Researcher: What surface of the target does this binder cover?

Modeller: It covers helices and adjoining loops of a DUF721 domain-containing protein from a Flavobacteriales bacterium, a surface that mixes hydrophobic and charged side chains. Structures and outcomes alike are computed: a prediction, not an assay, decides each verdict.

Researcher: The target sequence is: MRKKDNMRNVGELIKKVLDKHKLSDKLIEYDAIDIWKEIIGKQLSIYISDVKIYKNKLYIKTNSSSLRNELSYKKTDLISQINTKVGKNLISDIIFN

The starting binder, a nanobody, is: EVQLVESGGGVVQPGRSLRLSCAASGFSLSNYGMHWVRQAPGKGLEWIGWINYGGRTYYNPSLKSLVTISRDDSTNTLYLQMNSLRAEDTAIYYCARVEFKYYDEFIVYWGKGTLVTVSS

The two are predicted to dock like this:
Amino acid sequence: MRKKDNMRNVGELIKKVLDKHKLSDKLIEYDAIDIWKEIIGKQLSIYISDVKIYKNKLYIKTNSSSLRNELSYKKTDLISQINTKVGKNLISDIIFN
Amino acid sequence: EVQLVESGGGVVQPGRSLRLSCAASGFSLSNYGMHWVRQAPGKGLEWIGWINYGGRTYYNPSLKSLVTISRDDSTNTLYLQMNSLRAEDTAIYYCARVEFKYYDEFIVYWGKGTLVTVSS
């Protein structure tokens, strides 16, 4: 059994097919928000006042500047975790308000 | 180590059904989105469908009535049920875990595949 890292052609093909076929994004967006909440955990979620997805970006509203800075530092890892668990390249960026 | 082993392929007659299996080890299927893809001889890859971490399924519209993806978390096994098989379904079938990274970077885990030959 072989593991193939960086098989860019397969990932690009899957992304292209998923984009072309207009799969229902609303249900997938709810799944992504649930994954976000699982990653953040209950303790930190009390500092987050709003979570939504718009045009493939995850918008996070928080009044904690320290949490905002910490999450901004981890942005690329968070995107990878969400998209991998969903199984679709759903989130292209995380925006902290 | 992440491993994916496809099985259940073979020679089948047109019009029959076949269920393929994908045994996963090194990770839990319930934590990842999983895909089925196939490659016919001399052709490019064709995406069949996917199942997300929570069990929700999506299919290539051209195949939607012919295939069903399911998962058994207790045996960590992914399935592809195929119905009304035709010669054009002859292909190597792969299950895949795709990690979608930032800026369109990808890491793909897939197995050796299992060959399905539809022939009378």
């Amino acid at each position: 059994m072989r593991k193939k890292d960086n098989m860019r052609n397969v990932g690009e093909l899957i992304k292209k097919v998923l984009d072309k076929h207009k799969l229902s994004d609303k249900l997938i967006e709810y799944d992504a928000i649930d994954i976000w909440k699982e990653i953040i955990g209950k303790q930190l979620s009390i500092y987050i006042s709003d979570v939504k997805i718009y045009k493939n970006k995850l918008y996070i509203k928080t009044n904690s500047s320290s949490l905002r800075n910490e999450l901004s530092y981890k942005k690329t890892d968070l995107i990878s975790q969400i998209n991998t668990k969903v199984g679709k390249n759903l989130i292209s960026d995380i925006i902290f308000n | 180590e992440v491993q994916l082993v496809e099985s259940g392929g073979g020679v089948v007659q047109p019009g029959r059904s076949l269920r393929l299996s994908c045994a996963a080890s090194g990770f839990s299927l319930s934590n990842y989105g999983m895909h089925w893809v196939r490659q016919a001889p001399g052709k490019g890859l064709e995406w069949i469908g996917w199942i997300n971490y929570g069990g929700r399924t999506y299919y290539n519209p051209s195949l939607k009535s012919l295939v069903t993806i399911s998962r058994d978390d207790s045996t960590n096994t992914l399935y592809l049920q195929m119905n009304s098989l035709r010669a054009e379904d002859t292909a190597i079938y792969y299950c895949a875990r795709v990690e979608f990274k930032y800026y369109d970077e990808f890491i793909v885990y897939w197995g050796k595949g299992t060959l399905v030959t539809v022939s009378s």

Numbering runs sequentially along each chain, without an antibody scheme. Each step builds on the best design so far, the reference, and is compared with it. True or false: the binder change I107→L would favor binding.

Modeller: False; predicted binding is about the same. In CDR3, I107 rests against target D5, whereas leucine finds no steady partner, and binder Y58 gains a hydrogen bond to target D31. The contact with D5 seems dispensable. The reference keeps I107.

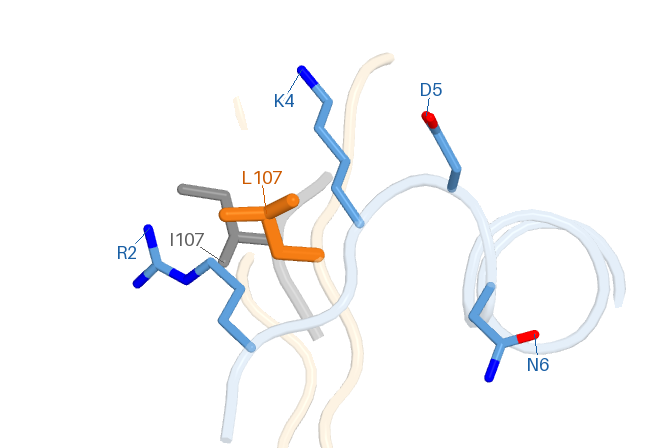
I107→L near target R2, K4, D5 and N6, with the old side chain gray, the new one orange and target residues blue. The close-ups each come from a single predicted structure, whose polar contacts are dashed; the text counts only contacts that most of the models share.

Researcher: What does N52→S do to complex formation?

Modeller: Complex formation is predicted to be favored, making this the reference. In CDR2, N52 hydrogen-bonds to target D31 and lies against V86. Serine only grazes them, but the backbone of binder G54 gains a hydrogen bond to D31. Serine may let the loop settle more comfortably than asparagine does.

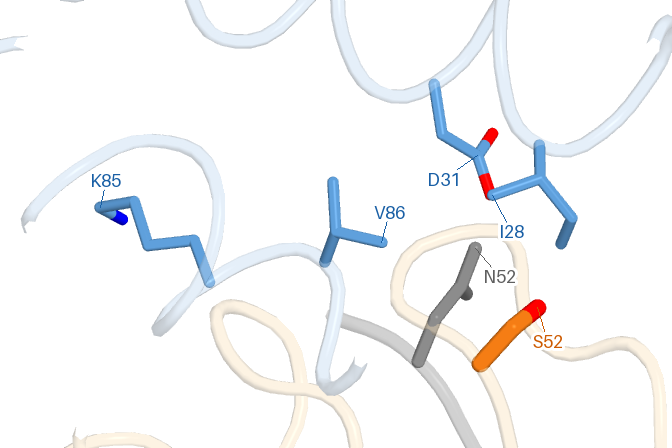
N52→S with target I28, D31, K85 and V86.

Researcher: Is G33→D beneficial, detrimental or neutral?

Modeller: Strongly detrimental, by prediction, so G33 stays. This CDR1 glycine makes a backbone-to-backbone hydrogen bond with target K85, and with aspartate the binder cannot be placed reliably. Such a close approach between main chains probably leaves little room for a side chain.

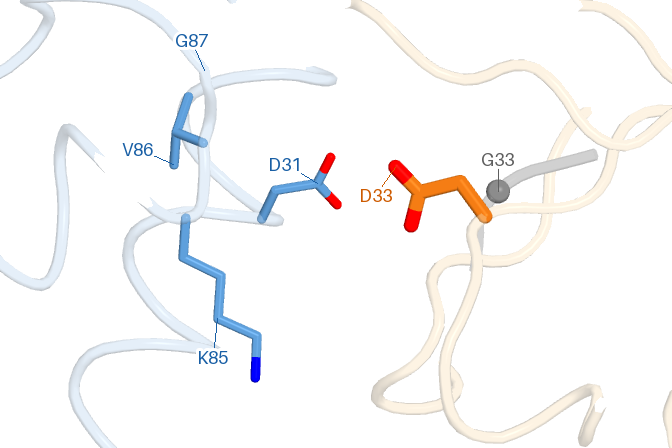
G33→D with target D31, K85, V86 and G87.

Researcher: Is the Y32→R variant a weaker or stronger partner?

Modeller: Weaker, the prediction suggests, and it is set aside. The ring of Y32 in CDR1 lies against target T84 and K85. Arginine instead hydrogen-bonds to the K85 backbone, and the binder sits differently. A flat ring may seat this loop better than a flexible, charged chain.

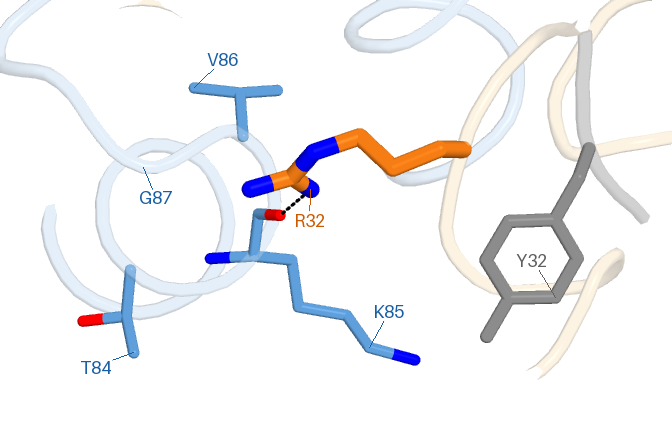
Y32→R with target T84, K85, V86 and G87.

Researcher: True or false: Y53→S + F100→G would favor binding.

Modeller: False; the pair is predicted to disfavor binding greatly and is dropped. Y53 in CDR2 contacts target D31, I35, K85 and V86. F100 in CDR3 covers target N83, G87, K88 and N89, with backbone hydrogen bonds to S80 and T84. Without both rings, no dependable arrangement emerges, and this step cannot divide the blame.

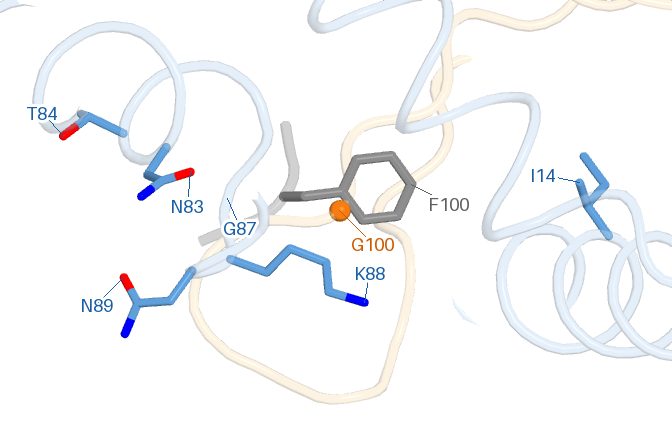
F100→G with target I14, N83, T84, G87, K88 and N89.

Researcher: How does W50→H affect complex formation?

Modeller: It is predicted to be favored, and H50 joins the reference. Tryptophan in CDR2 spreads across target L18, L23, I28 and V86 through K88. Histidine touches G87 and hydrogen-bonds to the V86 backbone, while binder N31 and G33 gain backbone hydrogen bonds to target K85 and T84, respectively. A smaller, polar ring plausibly suits the exposed backbone where this target helix ends.

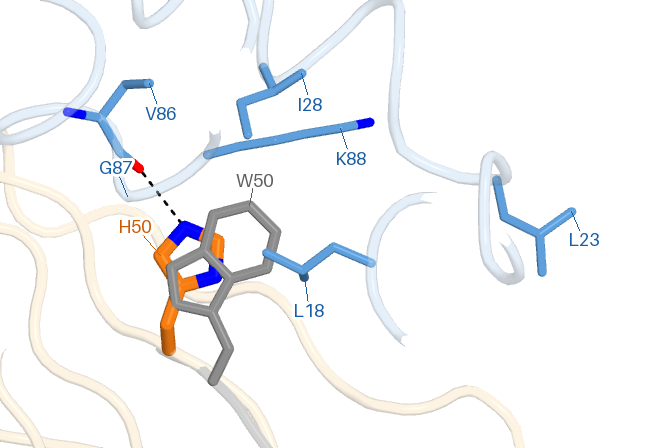
W50→H with target L18, L23, I28, V86, G87 and K88.

Researcher: Choose a label for K101→P: beneficial, detrimental or neutral.

Modeller: Beneficial, as modelled, and it is carried forward. Lysine only brushes target S80, and proline only brushes T76 and S80, so direct contacts explain little. Proline restricts the backbone and may steady CDR3. Elsewhere, binder H35, R56 and Y103 gain contacts with target L18, D31 and N89, respectively.

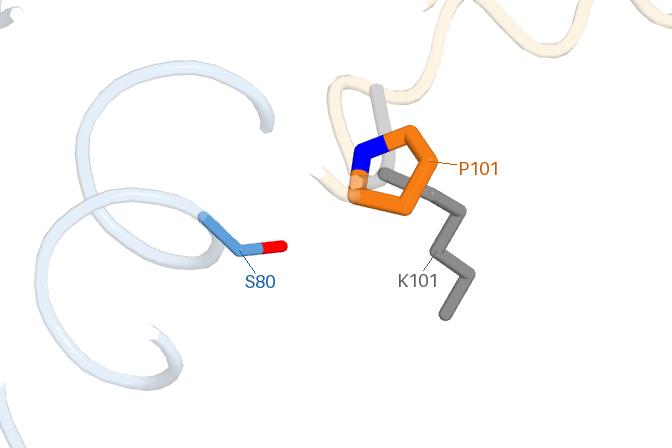
K101→P beside target S80.

Researcher: Does F100→G alone make a weaker or stronger partner?

Modeller: Far weaker, by prediction, so F100 remains. Its ring lies over target N83 and the G87 to N89 loop, and with glycine the complex has no trustworthy geometry. Losing that broad contact, perhaps along with loosening CDR3, could also account for the earlier paired result.

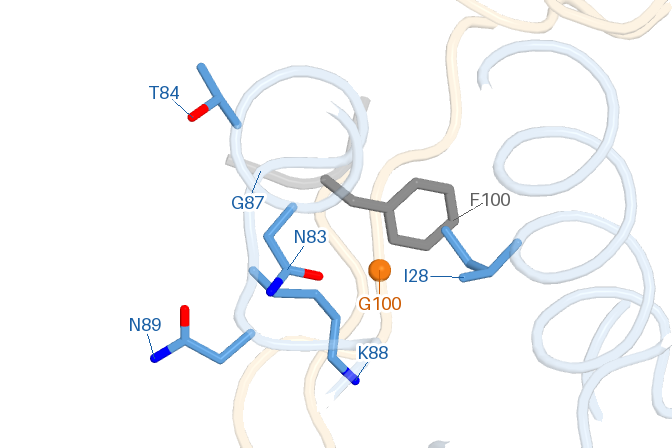
F100→G with target I28, N83, T84, G87, K88 and N89.

Researcher: True or false: Y53→S + G54→R would favor binding.

Modeller: True, in the prediction, and both enter the reference. Serine gives up tyrosine's contacts with target I35 and E38 but keeps the backbone hydrogen bond to K85. Where G54 has no steady partner, arginine reaches target I35 and forms salt bridges with D34 and E38. A positive charge suits that acidic helix face, though neither change is isolated here.

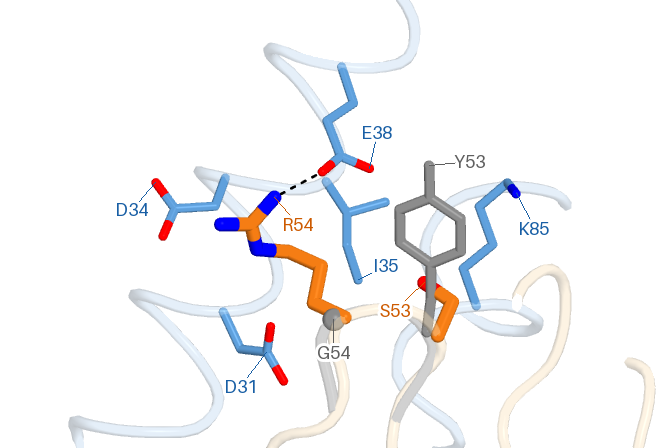
Y53→S + G54→R with target D31, D34, I35, E38 and K85.

Researcher: Predict the effect of H35→Y + S52→G on complex formation.

Modeller: It is expected to be disfavored, so neither is kept. In CDR1, tyrosine preserves histidine's contact with target L18 and its hydrogen bond to the G87 backbone. Glycine loses the hydrogen bond that S52 makes to target D31 in this reference, and binder G33 loses its backbone bond to target K85. Either the bulkier ring or the missing serine hydroxyl could be responsible.

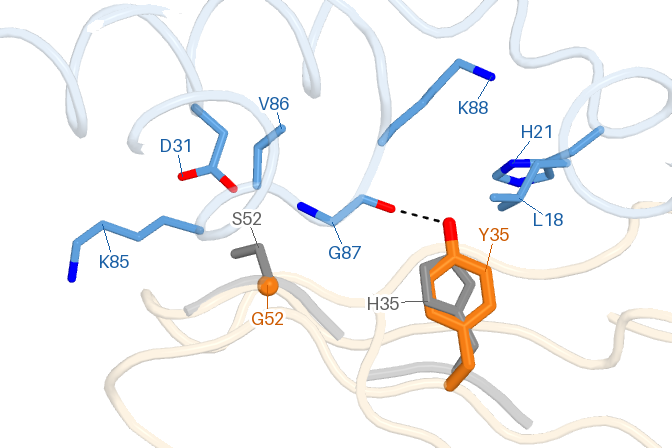
H35→Y + S52→G with target L18, D31, K85, V86 and G87.

Researcher: Which label fits G33→E: beneficial, detrimental or neutral?

Modeller: Severely detrimental, as computed, and glycine stays. Its backbone now bonds to those of target T84 and K85, while glutamate leaves the binder's placement unresolved. As with aspartate, crowding is a likely cause, although both replacements are acidic and charge may contribute.

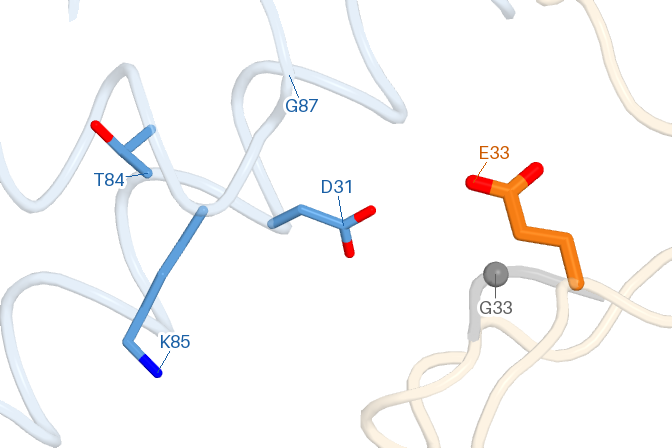
G33→E with target D31, T84, K85 and G87.

Researcher: Is the Y103→G variant a weaker or stronger partner?

Modeller: Apparently neither, by prediction, so the reference stands. Y103 in CDR3 touches target N89, I91 and S92 and makes a backbone hydrogen bond to N89. Glycine holds none of these, though binder Y102 picks up target I79. This ring seems much less important than that of F100.

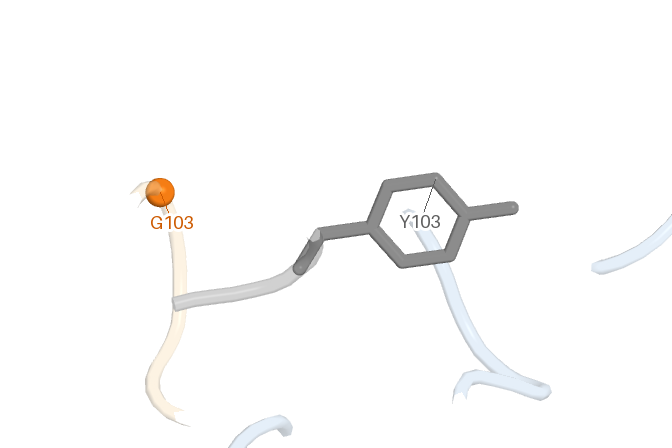
Y103→G, with the old binder laid onto the new pose and no target residue close enough to draw.

Researcher: True or false: V98→Y + E99→L would favor binding.

Modeller: False; predicted binding falls sharply, and both are discarded. In CDR3, V98 skims target T84 and E99 rests on it, but the variant has no reliable docked position. Added bulk or lost charge might disturb the base of the loop; the two cannot be separated here.

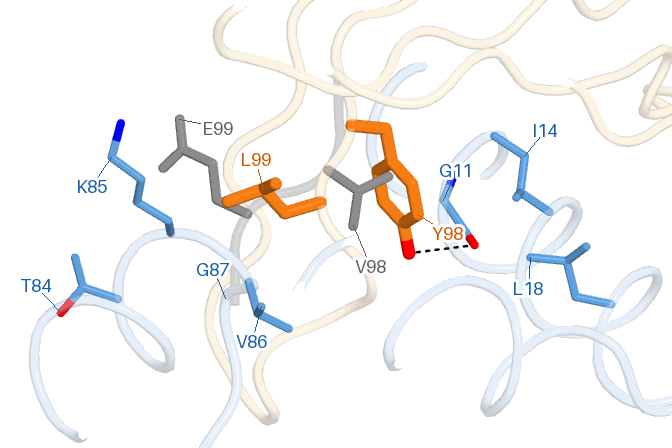
V98→Y + E99→L with target I14, L18, T84, K85 and G87.

Researcher: What happens to complex formation with Y58→M?

Modeller: It is predicted to be heavily disfavored, so Y58 is retained. This CDR2 tyrosine nestles against target L23, L27 and I28 and hydrogen-bonds to D31. Methionine makes only glancing contact with target H21, L23 and D25. The site appears to reward a broad ring with a polar tip, and methionine offers neither.

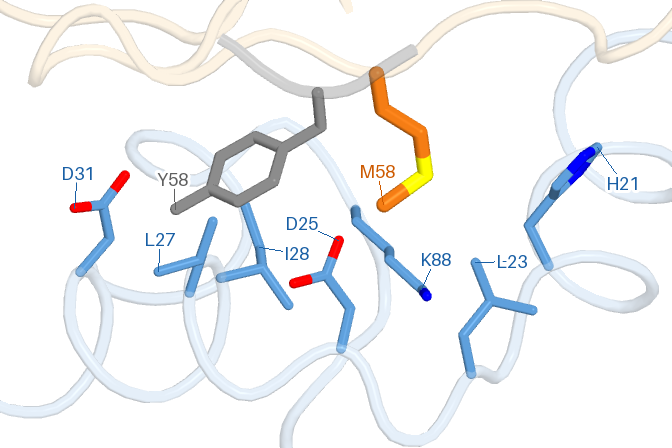
Y58→M with target H21, L23, D25, L27, I28 and D31.

Researcher: Is F100→Y + Y103→G beneficial, detrimental or neutral?

Modeller: Neutral, as modelled, leaving the reference unchanged. Y100 keeps phenylalanine's contacts and adds a hydrogen bond to the backbone of target G87, while G103 again lets go of target N89, I91 and S92. Since Y103→G alone is also neutral, tyrosine at 100 seems tolerated, with no evident gain from the extra bond.

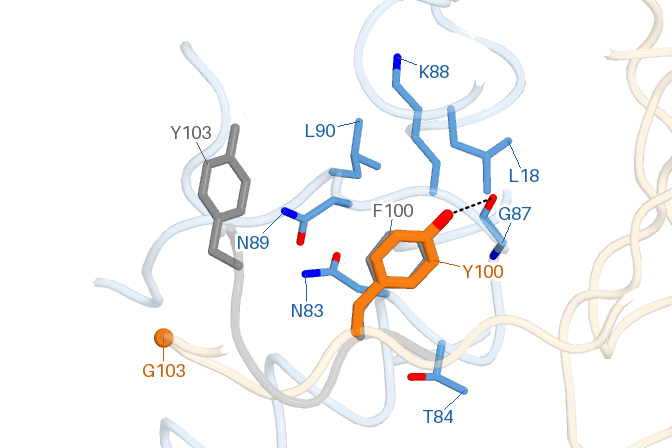
F100→Y + Y103→G with target N83, T84, G87, K88 and N89.

Researcher: Does S52→G + Y103→K give a weaker or stronger partner?

Modeller: Much weaker, the prediction indicates, and neither is adopted. Glycine again loses serine's hydrogen bond to target D31. Lysine scarcely reaches target N89, giving up tyrosine's other contacts, and binder R54 no longer lies against target E38. S52→G appears in two unfavorable pairs, which casts suspicion on it, but lysine may carry its own cost.

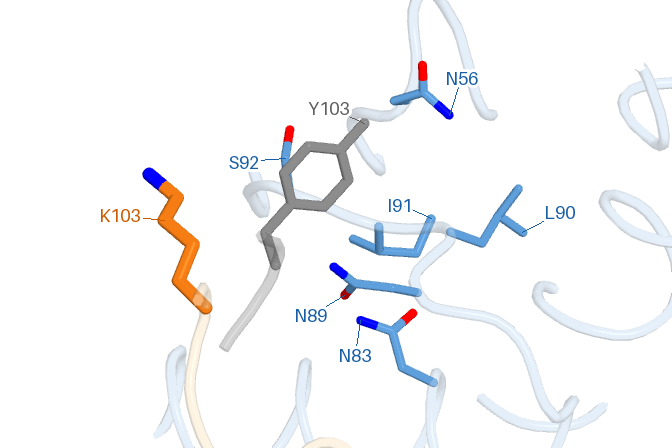
Y103→K with target N56, N83, N89, L90, I91 and S92.

Researcher: Which design is best overall?

Modeller: The one carrying W50→H + N52→S + Y53→S + G54→R + K101→P. It is predicted to be a far better partner than the start, with a confidently modelled interface.

Its sequence is: EVQLVESGGGVVQPGRSLRLSCAASGFSLSNYGMHWVRQAPGKGLEWIGHISSRGRTYYNPSLKSLVTISRDDSTNTLYLQMNSLRAEDTAIYYCARVEFPYYDEFIVYWGKGTLVTVSS

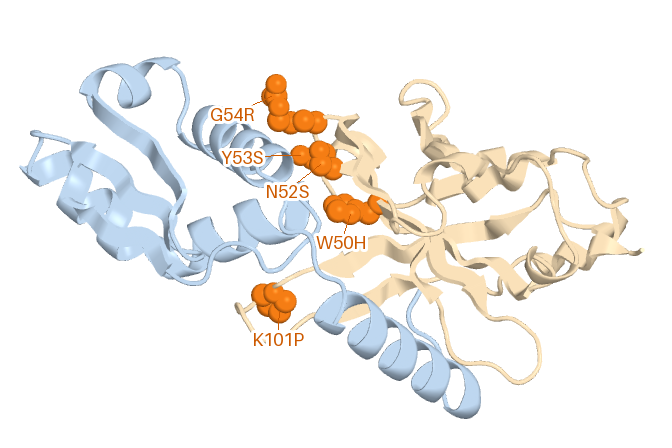
The whole final complex, with the target pale blue, the binder pale orange and side chains that differ from the start as orange spheres.

Researcher: What does this target want from a binder?

Modeller: The predictions favor a close fit around the target's helix end and loop from N83 to N89. On the binder, that means glycine at 33 for backbone pairing, tyrosine at 32, histidine over tryptophan at 50, and an aromatic ring at 100. Proline at 101 helps, possibly by shaping the loop.

Along the target's L23 to E38 stretch, they favor binder S52 and Y58, both bonding to target D31, with the tyrosine also covering hydrophobic residues. They also favor S53 together with R54, which faces target D34 and E38. Binder framework residues L45, W47 and W110 cover the target's hydrophobic N-terminal helix, though no step probes them.

Binder positions 107 and 103 tolerate leucine and glycine, respectively. The predictions argue against acidic side chains at 33, arginine at 32 and removing the ring at 58 or 100. On paired evidence only, they also discourage glycine at 52 and V98→Y + E99→L.